Tuning a nanobody against a bacterial sigma 54 modulation protein

The target was the bacterial sigma 54 modulation protein, also called S30EA ribosomal protein. The site lay mostly across its beta strands, where small side chains sit among charged ones, with a helix contributing a lysine.

Target sequence: MHVEVNTDTRTSVDATAATTRIENGLARYRERLTRVEAHLSDVNGPKGGHDIRCALEARPAGHQPLAVTNEAHTPEDSVKGAVEKMGRLLEHTFGRIDDAKGHTSASGLPT

Starting nanobody (VHH): EVQVVESGGGLVQPGGSLRLSCAASGFSSGAILLDMGWYRQAPGNQHERVAIIFIDGDTRYPDSVKGRFTISRDNAKNTGYLQMNSLKSEDTAVYYCATTSISREAGYYEYWGQGTQVTVSS

A model of the two together, with the target as the first chain:
Amino acid sequence: MHVEVNTDTRTSVDATAATTRIENGLARYRERLTRVEAHLSDVNGPKGGHDIRCALEARPAGHQPLAVTNEAHTPEDSVKGAVEKMGRLLEHTFGRIDDAKGHTSASGLPT
Amino acid sequence: EVQVVESGGGLVQPGGSLRLSCAASGFSSGAILLDMGWYRQAPGNQHERVAIIFIDGDTRYPDSVKGRFTISRDNAKNTGYLQMNSLKSEDTAVYYCATTSISREAGYYEYWGQGTQVTVSS
Repeated sequence: MHVEVNTDTRTSVDATAATTRIENGLARYRERLTRVEAHLSDVNGPKGGHDIRCALEARPAGHQPLAVTNEAHTPEDSVKGAVEKMGRLLEHTFGRIDDAKGHTSASGLPT
Repeated sequence: EVQVVESGGGLVQPGGSLRLSCAASGFSSGAILLDMGWYRQAPGNQHERVAIIFIDGDTRYPDSVKGRFTISRDNAKNTGYLQMNSLKSEDTAVYYCATTSISREAGYYEYWGQGTQVTVSS
């Protein structure tokens, strides 16, 4: 799994920390994902605060890419929330793929 | 080329309603359309985001419009909508649609429309 972090923010982002969080948060899918790309950007908050948007794209081997977005007050929290959203999406997506492949089917039973 | 086009602006009385539409087109076949947002700018002010809808259907609104504005999207048509109810004079602004996409070829991009005028006046 190759992780790339791209930033377009006024506030400096620790790209190494973001990479580590993505790798750790998606570690159970490491062998099923070829690439994960994060893009961080500034957004204006609703009350004049400043938020960070994280767009996270994951590329499952042999399947369509998946993407989520999240916003939070800090880059760290924005990445954390995006990783959590992606983890749920991957769990659902791979559960459907694995069921379709019959990974849990009883061998030799009539269907 | 990617195009983002707003429609539905106009003049309305205080307490009235308007529905804005945002049509996005021209994305490459490999692109994922992520977020659609509505922003407004009154003369002398910076852009203010008044609504966003994420690809997963999550929405965010500032308190100034919460309960009055509702964003929605039709992913099959790459179209977003902003229903604006109980309009006030302070809602007068140019309203812009912005949409984001990601693809391996183009990377991450944010696209803006030309804007549509909303005027709330008695």

Every structure and binding outcome here was computed, and none was measured. Numbering runs sequentially along each chain and follows no antibody scheme. Each candidate was one mutation of the current lead, initially the starting nanobody, and only improvements were carried forward.

Under D56L in CDR2, predicted binding was far worse. The binder's Asp56 had formed a salt bridge with target Lys85, and the leucine variant could not be placed reliably. Losing that charge pair was the likely cause.

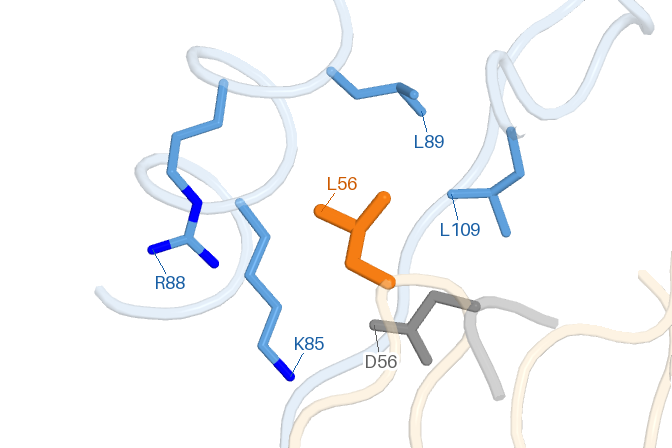
D56L is shown with the old side chain in gray, the new one in orange, and target Lys85, Arg88, Leu89 and Leu109 in blue. Each close-up shows one of several predicted models, with close polar atoms joined by dashes; the text follows the consensus of the predictions, so the two can differ.

The CDR3 variant E110H came out at about parity in predicted affinity and was not kept. Glu110 had paired with target Arg53, which histidine only grazed, and binder Asp35 stopped packing against target Thr69. This salt bridge appeared dispensable in the starting design.

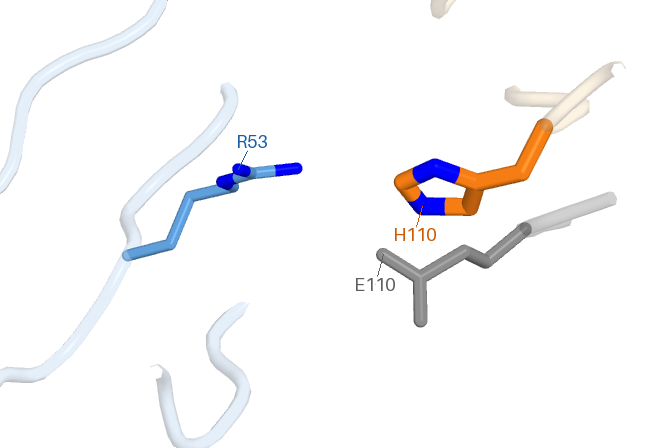
E110H is shown with target Arg53.

Applied to CDR2, F54R was predicted to be highly detrimental. Phe54 had rested against target Glu71, whereas arginine left no trustworthy model of the complex. A positive charge may have been unwelcome near target Lys85.

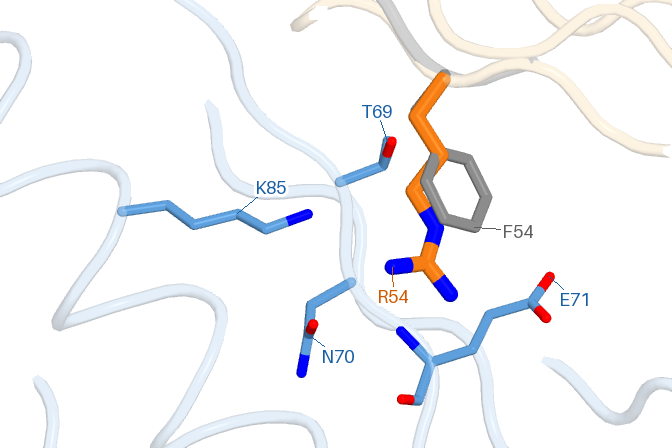
F54R is overlaid on the lead's pose, with target Thr69, Asn70, Glu71 and Lys85.

Modelled binding after F54Q was stronger, making this the current lead. Glutamine traded the ring's contact with target Glu71 for a hydrogen bond to target Lys85. That bond apparently outweighed a new close approach between two negative charges, binder Asp35 and target Glu71.

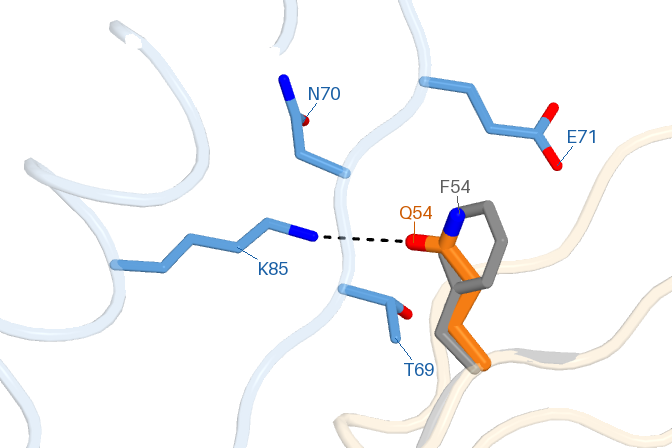
F54Q is shown with target Thr69, Asn70, Glu71 and Lys85.

The short version for Q54M was likely better binding, and it became the current lead. Methionine gave up the hydrogen bond to target Lys85 but lay against target Asn70 and Glu71. Binder Asp56 now also packed against that lysine, and binder Asp35 no longer crowded the glutamate. A flexible, uncharged chain seemed to fit best.

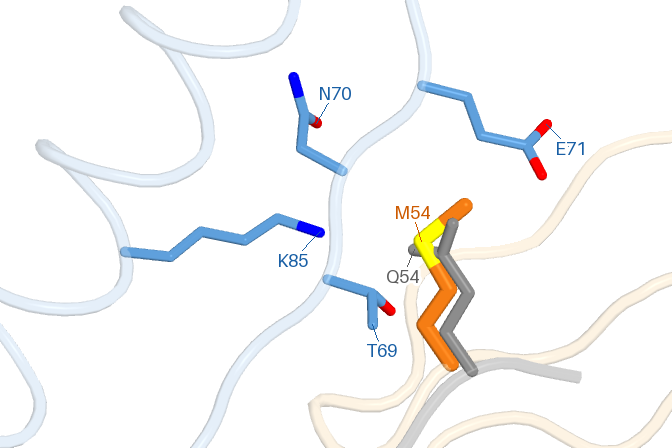
Q54M is shown with target Thr69, Asn70, Glu71 and Lys85.

In silico, the affinity of the CDR1 variant L34G declined sharply relative to the current lead. Leu34 had covered target Ala67 and Thr69, while glycine held no lasting contact. Binder Ile55 picked up the alanine, but that evidently could not replace the missing side chain.

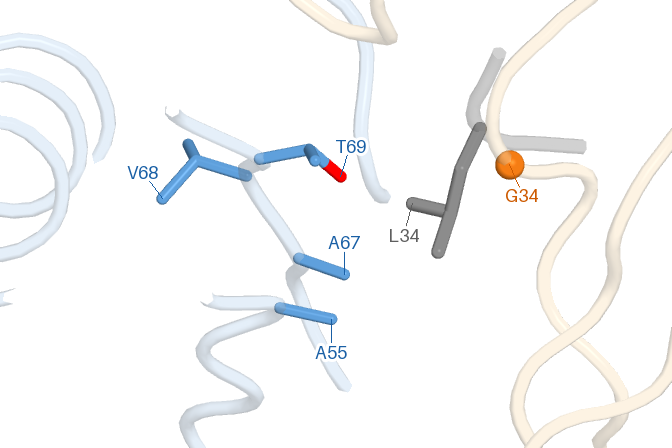
L34G is shown with target Ala55, Ala67, Val68 and Thr69.

Under D35Q, also in CDR1, computed binding was much worse. Asp35 had made a salt bridge to target Arg53 and both hydrogen bonded to and packed against target Thr69. With the longer, neutral glutamine, no dependable binding mode emerged, suggesting that charge, reach or both mattered.

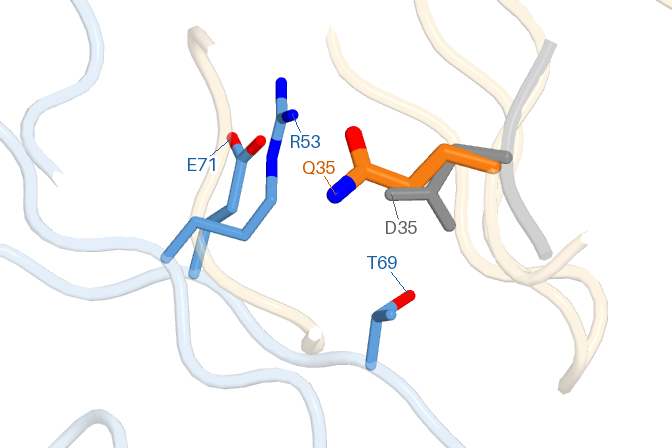
D35Q is overlaid on the lead's pose, with target Arg53, Thr69 and Glu71.

The CDR2 variant I52Y gave a predicted affinity gain, and Tyr52 joined Met54 in the current lead. Isoleucine had hardly reached target Arg53 and Glu71. Tyrosine packed against both and hydrogen bonded to the arginine, probably because its ring carries a polar tip farther out. The gain came although binder Asp35 lost its salt bridge to that arginine, binder Leu34 left target Thr69, and binder Glu48 left target Pro46.

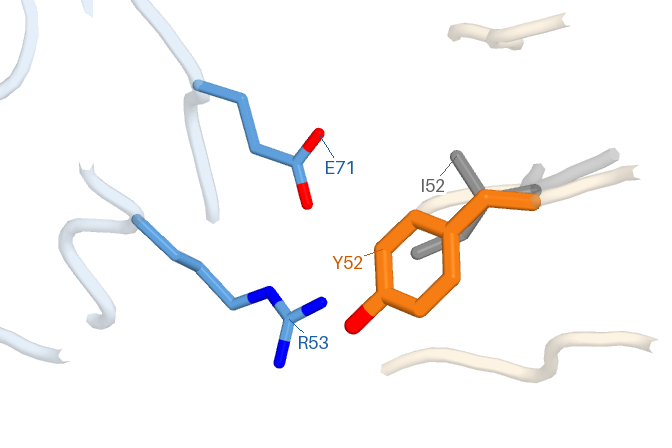
I52Y is shown with target Arg53 and Glu71.

Applied to this new lead, D35Q was again predicted to be severely detrimental. Asp35 now had only its hydrogen bond and packing with target Thr69, yet glutamine still left the binder's placement uncertain. The salt bridge alone therefore seemed insufficient to explain the preference for aspartate.

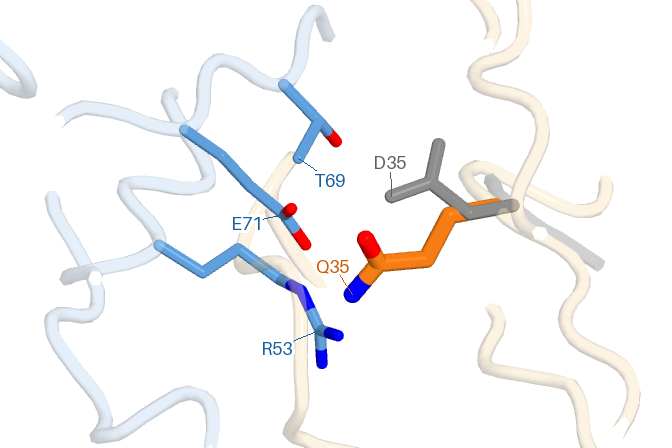
D35Q is overlaid on the Tyr52 lead's pose, with target Arg53, Thr69 and Glu71.

Binding after I102N in CDR3 was expected to be far weaker. Ile102 had leaned on target His39 and Glu57, and asparagine produced no convincing complex. Even polar residues offer ring faces and methylene groups to pack against, which probably suited a hydrocarbon better than an amide.

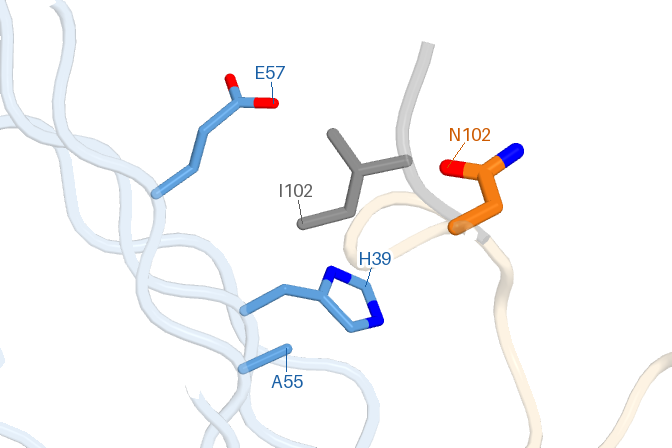
I102N is shown with target His39, Ala55 and Glu57.

For Y108F in CDR3, the verdict was likely worse binding. Phenylalanine preserved the tyrosine's contacts with target His39 and Ala55 but lost its hydrogen bond to target Arg53. Since only the hydroxyl was removed, this was fairly clean evidence that the bond contributed in the model.

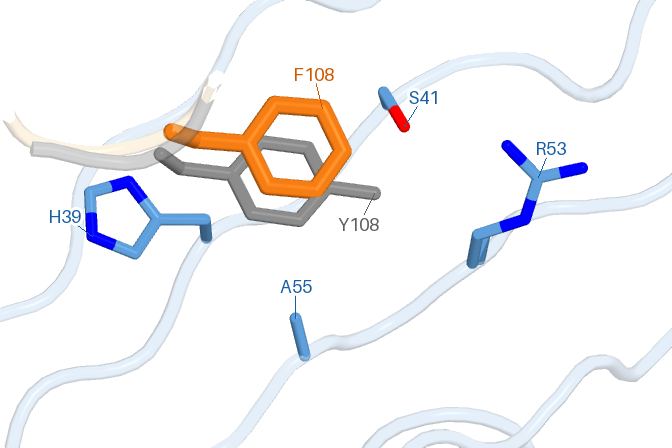
Y108F is shown with target His39, Ser41, Arg53 and Ala55.

In silico, the Y52Q variant's affinity fell far below that of the current lead. Tyr52 had hydrogen bonded to target Arg53 while lying against it and target Glu71, and the variant found no reliable orientation. Glutamine can hydrogen bond too, so the ring's reach and broad surface were probably important.

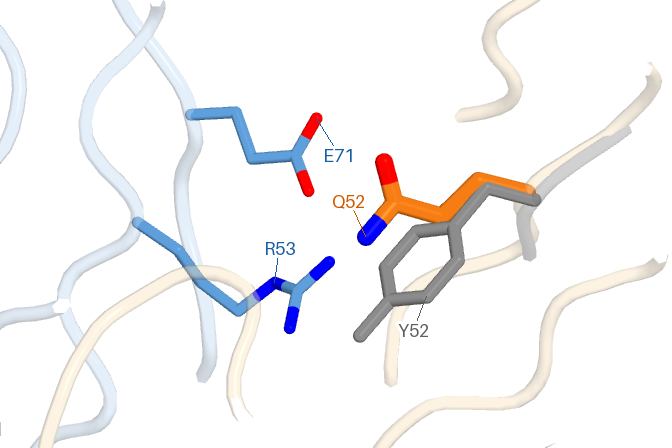
Y52Q is overlaid on the lead's pose, with target Arg53 and Glu71.

Under L34Y, predicted binding was much worse. Tyrosine touched target Ala67 as leucine had, but binder Ile32 lost contact with target Leu66, and binder Glu110 lost its salt bridge to target Arg53. Taken with glycine, this suggested a space suited to a medium-sized side chain.

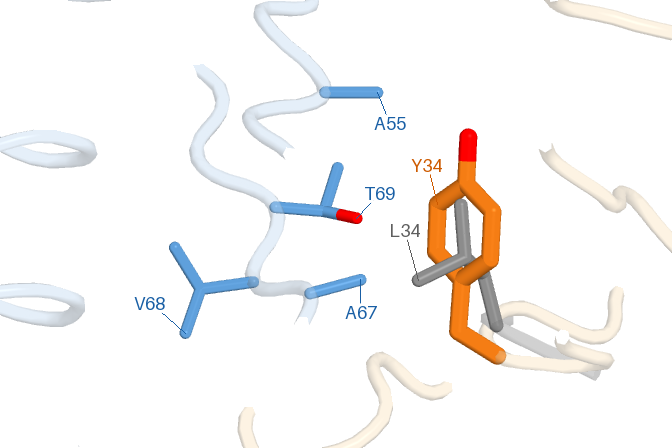
L34Y is shown with target Ala55, Ala67, Val68 and Thr69.

Variant Y108L brought a predicted affinity loss. Leucine still met target His39 and Ala55 but, like phenylalanine, could not hydrogen bond to target Arg53. Binder Glu110 also lost its pairing with that arginine, although binder Leu34 regained target Thr69. Both replacements pointed to the value of the hydroxyl.

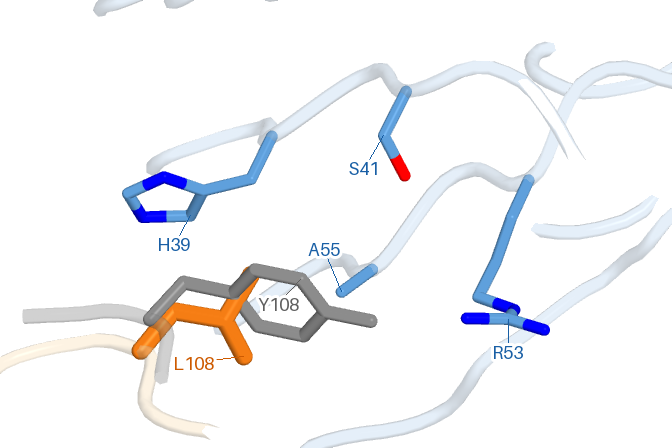
Y108L is shown with target His39, Ser41, Arg53 and Ala55.

Applied to the current lead, D35N was predicted to be very damaging. Aspartate had hydrogen bonded to and rested on target Thr69, while the asparagine variant could not be positioned with any certainty. The two are nearly the same size, so the carboxylate itself seemed necessary, perhaps as a hydrogen bond acceptor or as a countercharge near target Arg53.

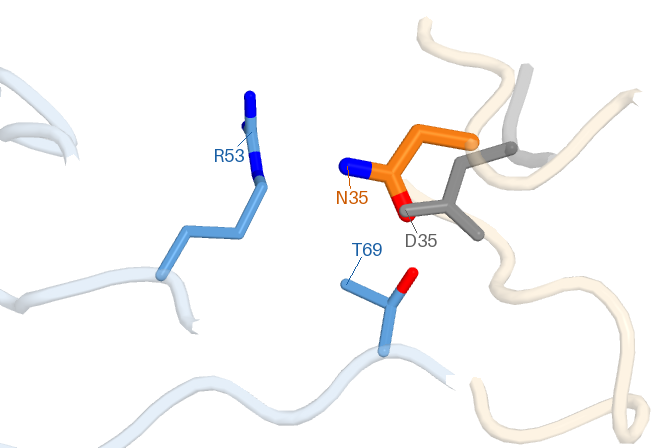
D35N is overlaid on the lead's pose, with target Arg53 and Thr69.

Computed binding after I55F in CDR2 was far weaker. Isoleucine had only brushed target Ala67 and Val68, and phenylalanine brushed just the alanine, so local contacts explained little. The effect may have been indirect, since binder Ile32 came away from target Leu66 and binder Ile102 from target Glu57.

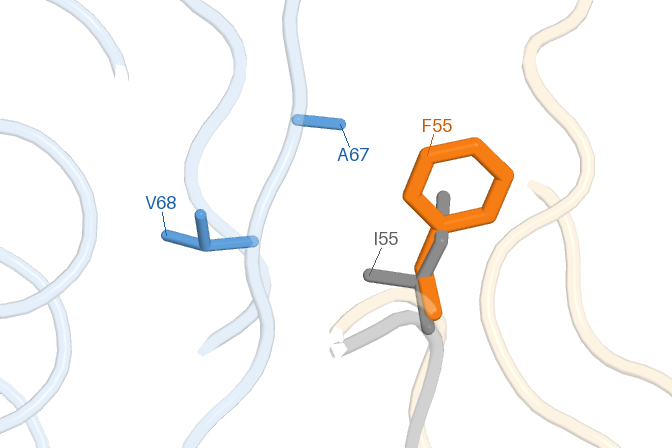
I55F is shown with target Ala67 and Val68.

In short, I102S likely meant much worse binding. Serine lost the isoleucine's packing against target His39 and scarcely reached target Glu57. Binder Tyr108 and Glu110 also lost their polar links to target Arg53. With the asparagine result, this suggested that nonpolar bulk here helped seat CDR3.

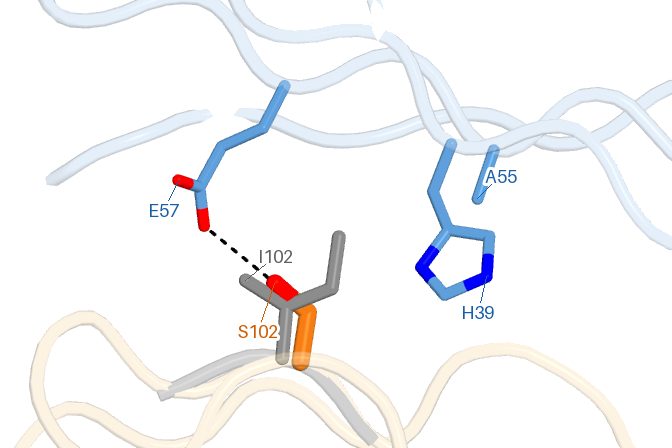
I102S is shown with target His39, Ala55 and Glu57.

The best design overall carried I52Y and F54M, the latter reached by way of glutamine. It was predicted to bind far better than the start, with a confidently modelled interface.

Final sequence: EVQVVESGGGLVQPGGSLRLSCAASGFSSGAILLDMGWYRQAPGNQHERVAYIMIDGDTRYPDSVKGRFTISRDNAKNTGYLQMNSLKSEDTAVYYCATTSISREAGYYEYWGQGTQVTVSS

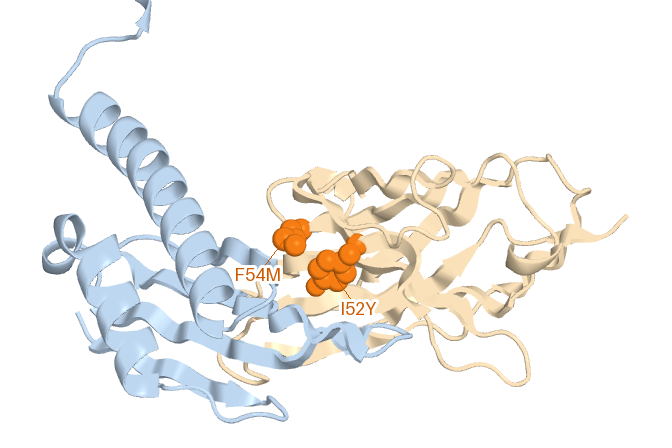
The whole final complex is shown with the target in pale blue, the binder in pale orange, and the side chains changed by I52Y and F54M as orange spheres.

For this target, the predictions favored snug nonpolar packing on the strands, combined with well-placed polar groups. Binder Leu34 covered target Ala67 alongside the untested Ile32, binder Ile102 met target His39 and Glu57, and the binder's flexible Met54 lay along target Thr69 to Glu71. Tyrosines at binder positions 52 and 108 supplied both packing and hydrogen bonds to target Arg53. Aspartate was favored at binder position 35, facing target Thr69, and at 56, facing target Lys85, while position 110 tolerated histidine in the starting design. On the binder, the predictions argued against neutralizing either aspartate, replacing either tyrosine, putting arginine at 54, making 102 small or polar, stripping the side chain from 34, or adding aromatic bulk at 34 or 55.